Client: Which surface of cytidine deaminase does this antibody Fv cover?

The target: MDNIWNDLYNAAKRVQNGREISPFIEAGGVSAALLTKSGNIYVGVCIDTACSLGMCAERNAIANMITNGESKIDKLVALMPNGKTGMPCGACRELMMQLDKESGEIEILLDIESQKTVRLKELVPEWWGNERFE

The starting design: VH: QVQLQESGPGLVKPSETLSLTCAVSGYSISSFNKLGWIRQPPGKGLEWIGSINAQGITSYNPSLKSRVTISVDTSKNQFSLKLSSVTAADTAVYYCAGQLQGGPHDENWGQGTLVTVSS VL: QSVLTQPPSVSAAPGQKVTISCSGSSSLSSRYVVSWYQQLPGTAPKRLIYDDSKRLSGIPDRFSGSKSGTSATLGITGLQTGDEADYYCGTFDTSLGWVFGGGTKLEIK

Computed backbone of the complex, before any changes:
Amino acid sequence: MDNIWNDLYNAAKRVQNGREISPFIEAGGVSAALLTKSGNIYVGVCIDTACSLGMCAERNAIANMITNGESKIDKLVALMPNGKTGMPCGACRELMMQLDKESGEIEILLDIESQKTVRLKELVPEWWGNERFE
Amino acid sequence: QVQLQESGPGLVKPSETLSLTCAVSGYSISSFNKLGWIRQPPGKGLEWIGSINAQGITSYNPSLKSRVTISVDTSKNQFSLKLSSVTAADTAVYYCAGQLQGGPHDENWGQGTLVTVSS
Amino acid sequence: QSVLTQPPSVSAAPGQKVTISCSGSSSLSSRYVVSWYQQLPGTAPKRLIYDDSKRLSGIPDRFSGSKSGTSATLGITGLQTGDEADYYCGTFDTSLGWVFGGGTKLEIK
Repeated sequence: MDNIWNDLYNAAKRVQNGREISPFIEAGGVSAALLTKSGNIYVGVCIDTACSLGMCAERNAIANMITNGESKIDKLVALMPNGKTGMPCGACRELMMQLDKESGEIEILLDIESQKTVRLKELVPEWWGNERFE
Repeated sequence: QVQLQESGPGLVKPSETLSLTCAVSGYSISSFNKLGWIRQPPGKGLEWIGSINAQGITSYNPSLKSRVTISVDTSKNQFSLKLSSVTAADTAVYYCAGQLQGGPHDENWGQGTLVTVSS
Repeated sequence: QSVLTQPPSVSAAPGQKVTISCSGSSSLSSRYVVSWYQQLPGTAPKRLIYDDSKRLSGIPDRFSGSKSGTSATLGITGLQTGDEADYYCGTFDTSLGWVFGGGTKLEIK
């Protein structure tokens, strides 16, 4: 239990490298790692752009997961530039909820030292899409 | 065509270290999302030993964790298993296996190699 | 002791249907997903089913998987003599890593 949250945290931290890509693009200040129900880890970093073309770290990690033929997330960590955990934005929450009928049970790390978590369903109360899975 | 092939000594003395190598051909080892070792004692079931993923994270069966090391040598396109302090209970067929990026549910297994632990 | 329990053996005649159960212990997450493997005599195992019910490419549709609560089932219809093998369920657990069931020998008589 404790080792998997540390593994995810460290995976996200290893790819966290905020840098300028071009005068239009910064990337890597926020990172994310996810664990799939099959036990695989995928990582992603944020891309911040002029003209609002950016992509959150969580969505980049999910794109990696989907590219690799998986769609079921068990656990998620996102790291802010200050090294603390952060909550996914509304767009990331929506993408995760749409991935799988059990996505509401995804655990999201609140704090690495205490390993307290929150479930995605608690962040998206009365989610509009529940009946579409039926 | 991906091929995985185990190699190493077929006989290991008790208390010594079992050491196996899995040679990967057909793809660069860097194209794998996960690499692992599984064993099967003669006439018995499968037991997962451990794995290493593309981020370099190792995961080991808790019953073996204190004795097991899995590592990758990208320059030789190989990965390895070391199991220390072996006993007769470690006699088994040892398989290596790998999951390519893009298809993590479809595994490629080696043919297996029998390792006997005996005086 | 395996956290996934399977019957030691099942048998059926050619052309019939068989089911193989796999029961997860209460220590597994209630959200675990199951894979199924076939091991033909003298060969390495091959994954047939992942995510409880999804077949890998090339696996005939007479192999099916389902899961209800903590119990998973592999179904094989239209049994052929080439289906005689050992069958294993498997799952990932965050504490144990990958775990296999004890295996079920399918005999075709």

Consultant: It covers a patch of helices, strands and loops with many polar and charged side chains. Every structure and binding effect here is computed, not measured in a laboratory. Numbering runs sequentially along each chain, and residues without a chain name are the target's.

Client: What about heavy-chain Gly103 to Asp with light-chain Phe92 to Leu?

Consultant: The glycine grazes Asn68, and the phenylalanine rests against Leu35, Ser38 and Gly39. Predicted affinity is lower, so the start remains the working design. The aspartate adds no contact and the leucine loses Ser38. A ring may cover this patch better, though either substitution could be responsible.

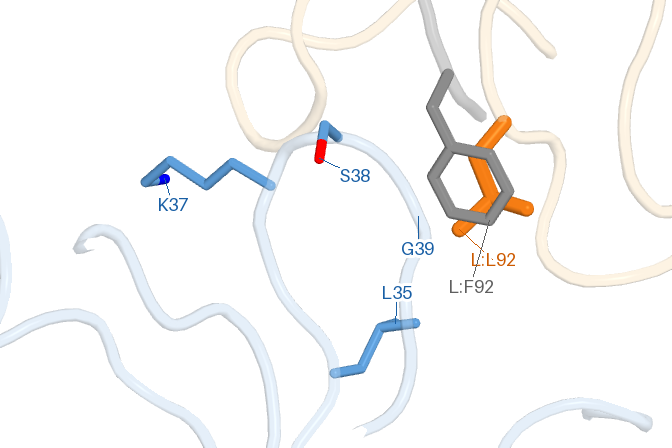
Light-chain Phe92 to Leu, with the old side chain gray, the new one orange, and target Leu35, Ser38 and Gly39 blue. These views use one predicted model apiece and draw its polar contacts as dashes; the text counts only contacts that most of the models share.

Client: And heavy-chain Ser59 to Tyr with light-chain Asp51 to Glu?

Consultant: The serine has no steady partner, while the aspartate touches Lys72. The modelled interaction gets stronger, and both are kept. The tyrosine meets Ile4 and hydrogen-bonds to Asp7. The glutamate hydrogen-bonds to Ser71's side chain and backbone, despite the like charge of nearby Glu70. Both longer side chains probably span gaps.

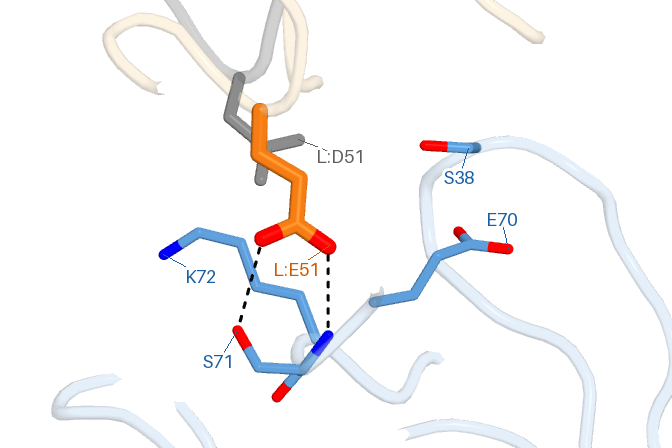
Light-chain Asp51 to Glu beside target Glu70, Ser71 and Lys72.

Client: What does heavy-chain Asn33 to Leu do?

Consultant: In the working design, this CDR-H1 asparagine hydrogen-bonds to Asn68. The substitution is expected to help and carries forward. Leucine lies against Asn40 and Tyr42, and heavy-chain His105 gains a backbone hydrogen bond with Asn68. Nonpolar contact beside an aromatic ring apparently outweighs the old bond.

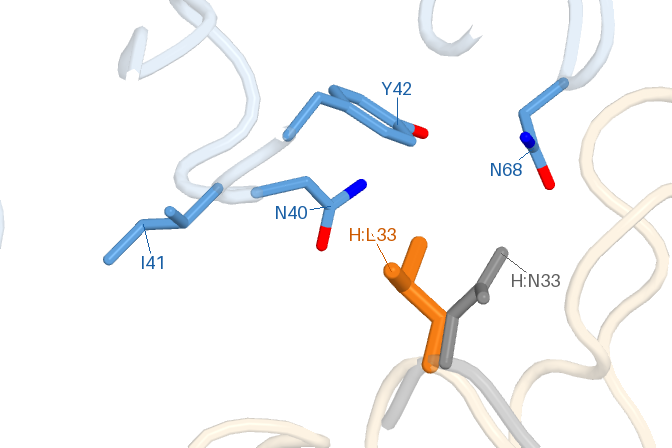
Heavy-chain Asn33 to Leu near target Asn40, Tyr42 and Asn68.

Client: How about heavy-chain Gln55 to Leu, heavy-chain His105 to Phe and light-chain Lys54 to Thr?

Consultant: The glutamine touches Ile41 and the histidine Glu70, their backbones bonding to Arg14 and Asn68 respectively. The lysine hydrogen-bonds to Ser71. Predicted affinity is higher, making this the working design. Leucine preserves the glutamine's contacts, phenylalanine keeps only Glu70, and threonine has no steady partner. Less polar side chains may be easier to bury, but no substitution can be credited alone.

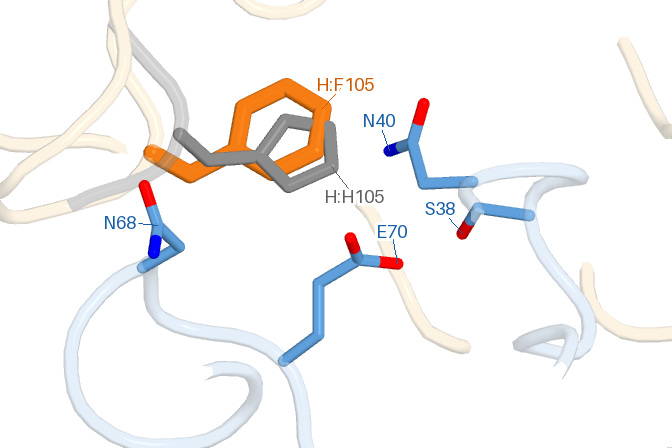
Heavy-chain His105 to Phe near target Asn68 and Glu70.

Client: What happens with light-chain Val33 to Ile, light-chain Tyr50 to Leu and light-chain Glu51 to Asp?

Consultant: The valine touches Lys37 and Lys72, the framework tyrosine bonds to Gly69's backbone, and the glutamate bonds to Ser71 and Lys72. The modelled interaction gets weaker, so none is kept. Isoleucine trades Lys72 for Ser38, and leucine loses Gly69. Aspartate forms a salt bridge with Lys72, which perhaps cannot make up for the lost hydrogen bonds.

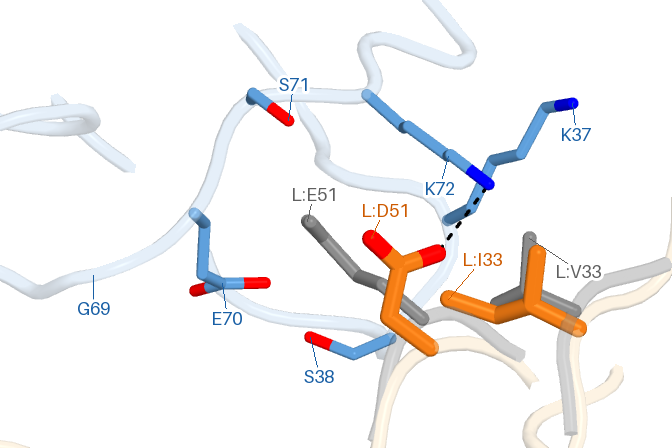
Light-chain Glu51 to Asp and light-chain Val33 to Ile near target Lys37, Ser71 and Lys72.

Client: And heavy-chain Tyr59 to Ser, heavy-chain Phe105 to His and light-chain Glu51 to Asp?

Consultant: The tyrosine now touches Met1 and bonds to Asp7, the phenylalanine meets Glu70, and the glutamate holds Ser71 and Lys72. Predicted affinity is far lower, and the working design stands. The binder shifts position, with serine out of contact, histidine still at Glu70 and aspartate merely touching Lys72. Losing hydrogen bonds from both chains plausibly loosens the fit.

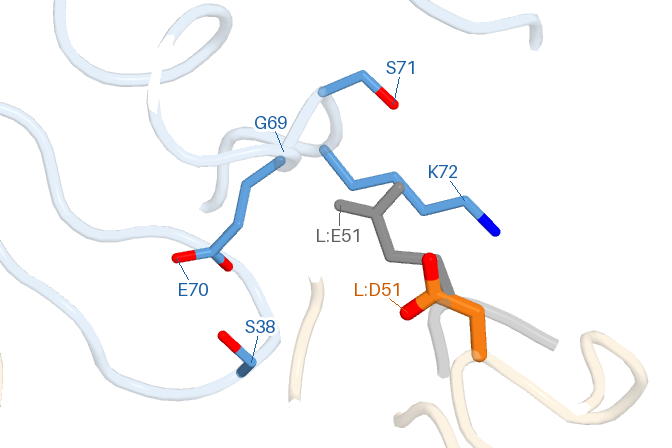
Light-chain Glu51 to Asp beside the target loop from Gly69 to Lys72.

Client: What about heavy-chain Leu55 to Ala, heavy-chain Tyr59 to Phe and heavy-chain Gly102 to Tyr?

Consultant: The leucine contacts Arg14 and Ile41, the tyrosine Met1 and Asp7, and the glycine's backbone bonds to Asn68. This set is expected to hurt and is dropped. Alanine only brushes Arg14, phenylalanine touches Met1 and Ile4, and the new tyrosine keeps the backbone bond. The likely costs are the Ile41 contact and the hydroxyl's bond to Asp7.

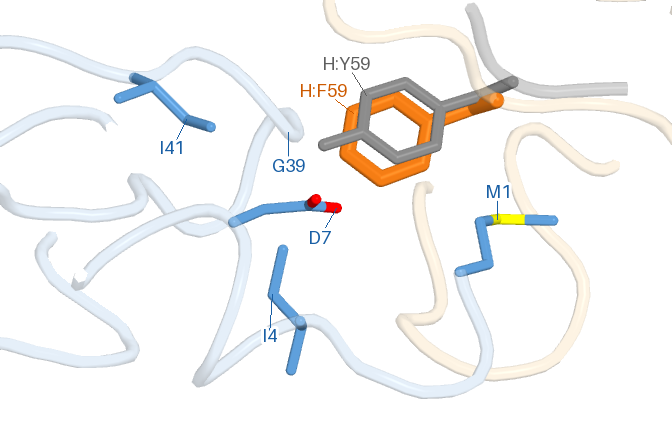
Heavy-chain Tyr59 to Phe near target Met1, Ile4 and Asp7.

Client: How do heavy-chain Leu33 to Glu, heavy-chain Leu55 to Pro and light-chain Gly97 to Glu fare?

Consultant: The first leucine lies against Asn40 and Tyr42, the second contacts Arg14 and Ile41, and the glycine skims Met1. The modelled interaction gets much weaker, so nothing carries forward. The binder cannot be placed reliably, leaving no contacts to interpret. Burying a charge or constraining the backbone with proline could be the cause.

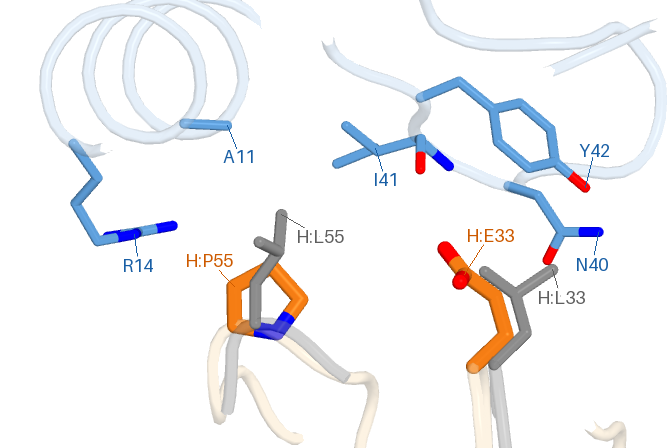
Heavy-chain Leu33 to Glu and heavy-chain Leu55 to Pro with target Arg14, Asn40, Ile41 and Tyr42.

Client: And light-chain Asp93 to His?

Consultant: This CDR-L3 aspartate hardly reaches Met1. Predicted affinity is about the same, and the working design stays. Histidine is equally peripheral, which probably explains the tolerance.

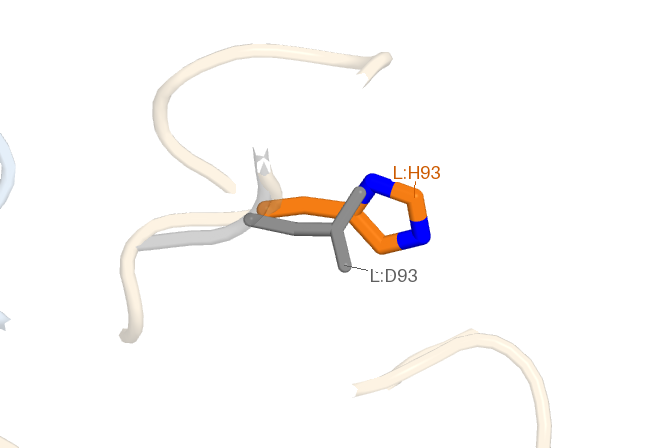
Light-chain Asp93 to His, with no target residue close enough to draw.

Client: What about light-chain Ser95 to Lys?

Consultant: The serine only grazes Met1. The modelled interaction is essentially unchanged, so serine stays. Lysine also just brushes Met1, apparently finding no partner for its charge.

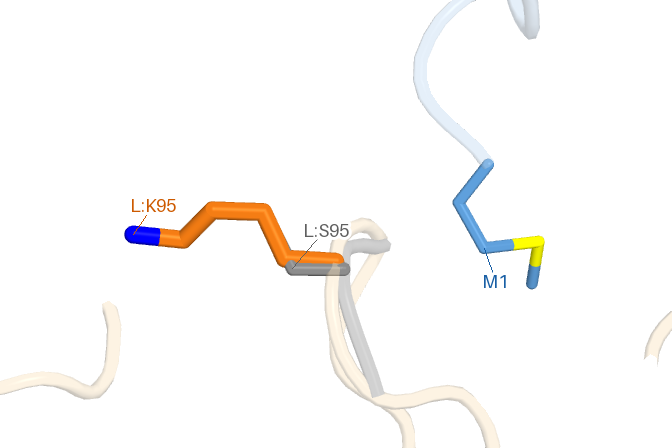
Light-chain Ser95 to Lys near target Met1.

Client: What comes of heavy-chain Phe105 to His with light-chain Glu51 to Asp?

Consultant: Both current residues touch Glu70, and the glutamate bonds to Ser71 and Lys72. The pair is expected to hurt and is not adopted. Histidine keeps Glu70, while aspartate touches Lys72 but loses the hydrogen bonds, probably through shorter reach. The penalty is smaller than when heavy-chain Tyr59 to Ser accompanies this pair, suggesting that tyrosine contributes in its own right.

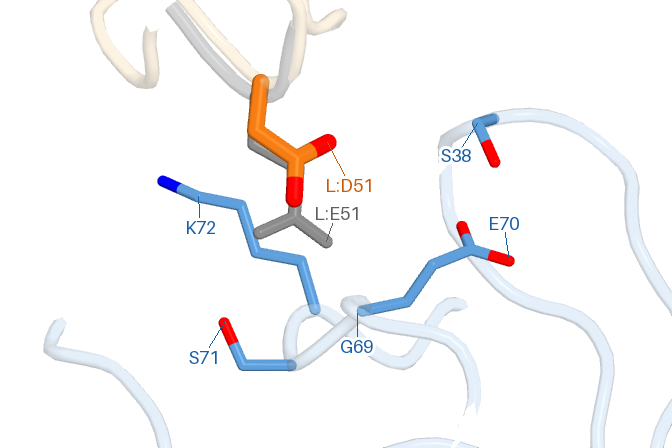
Light-chain Glu51 to Asp near target Glu70, Ser71 and Lys72.

Client: And light-chain Ser95 to Glu?

Consultant: Again, the serine scarcely meets Met1. Predicted affinity stays roughly level, and the working design holds. A backbone hydrogen bond to Met1 appears, but the side chain seems to matter little with either charge.

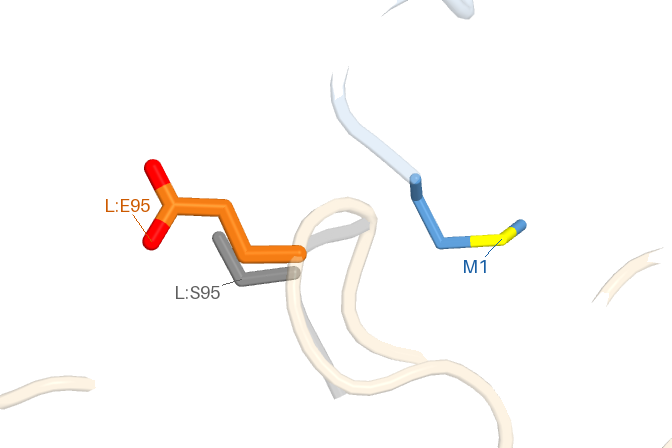
Light-chain Ser95 to Glu near target Met1.

Client: How about heavy-chain Leu55 to Val, heavy-chain Gly103 to Pro and light-chain Phe92 to Tyr?

Consultant: The leucine contacts Arg14 and Ile41, the glycine skims Thr67 through Gly69, and the phenylalanine covers Met1 and Lys37 through Gly39. Little change is expected, and none is kept. Valine retains Ile41, proline brushes Thr67, and tyrosine covers Leu35, Ser38 and Gly39. Similar chemistry may preserve the fit, or gains and losses may cancel.

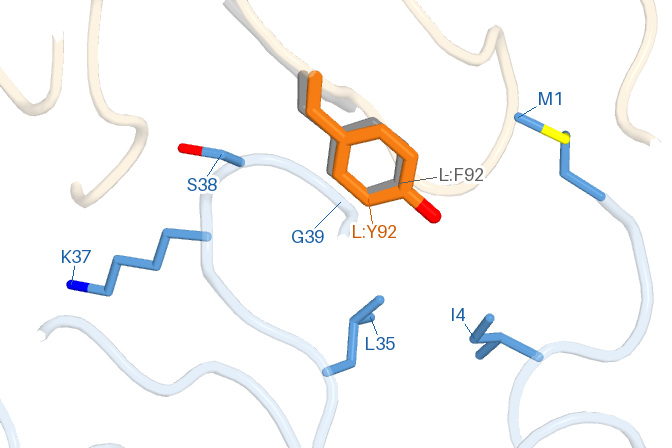
Light-chain Phe92 to Tyr near target Leu35, Ser38 and Gly39.

Client: What does light-chain Val33 to Leu do?

Consultant: The valine sits against Lys37 and Lys72. Predicted affinity is far lower, so valine stays. Leucine touches the same lysines, but light-chain Arg31 loses its salt bridge to Glu105, light-chain Tyr50 its bond to Gly69, and heavy-chain Gln99 its bond to Asn40. The extra bulk may nudge the surrounding interface apart.

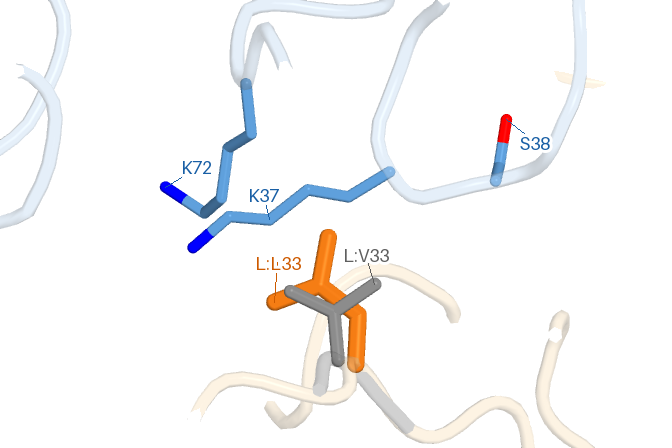
Light-chain Val33 to Leu near target Lys37 and Lys72.

Client: Which design is best overall?

Consultant: The working design, whose predicted affinity is far higher than the start's and whose interface is confidently modelled. It carries heavy-chain Leu33, Leu55, Tyr59 and Phe105, plus light-chain Glu51 and Thr54.

Its sequence: VH: QVQLQESGPGLVKPSETLSLTCAVSGYSISSFLKLGWIRQPPGKGLEWIGSINALGITYYNPSLKSRVTISVDTSKNQFSLKLSSVTAADTAVYYCAGQLQGGPFDENWGQGTLVTVSS VL: QSVLTQPPSVSAAPGQKVTISCSGSSSLSSRYVVSWYQQLPGTAPKRLIYEDSTRLSGIPDRFSGSKSGTSATLGITGLQTGDEADYYCGTFDTSLGWVFGGGTKLEIK

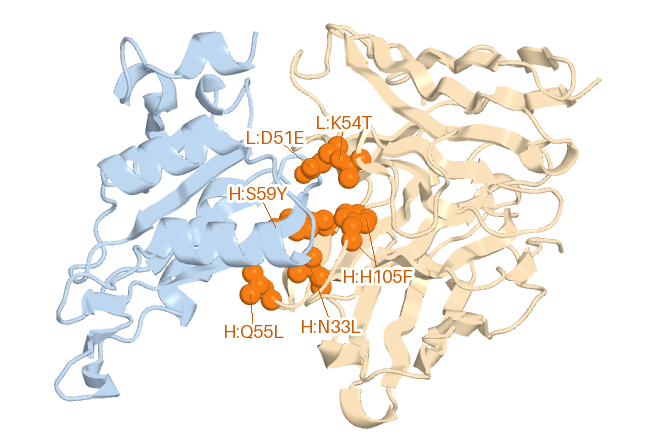
The final complex, with the target pale blue, the binder pale orange and side chains that differ from the start as orange spheres.

Client: So what does this target want from a binder?

Consultant: The predictions favor leucine at heavy-chain 33 against Asn40 and Tyr42, and tyrosine at heavy-chain 59 reaching Asp7. On evidence from combined substitutions, they also favor glutamate at light-chain 51 bonding to the Ser71 loop, a branched nonpolar residue at heavy-chain 55 against Ile41, phenylalanine at heavy-chain 105, and aromatic rings at light-chain 50 and 92. Light-chain 93 and 95 tolerate change without evident gain. The predictions argue against enlarging light-chain Val33, shortening the side chains that reach Asp7 and Ser71, or combining charge at heavy-chain 33 with proline at heavy-chain 55.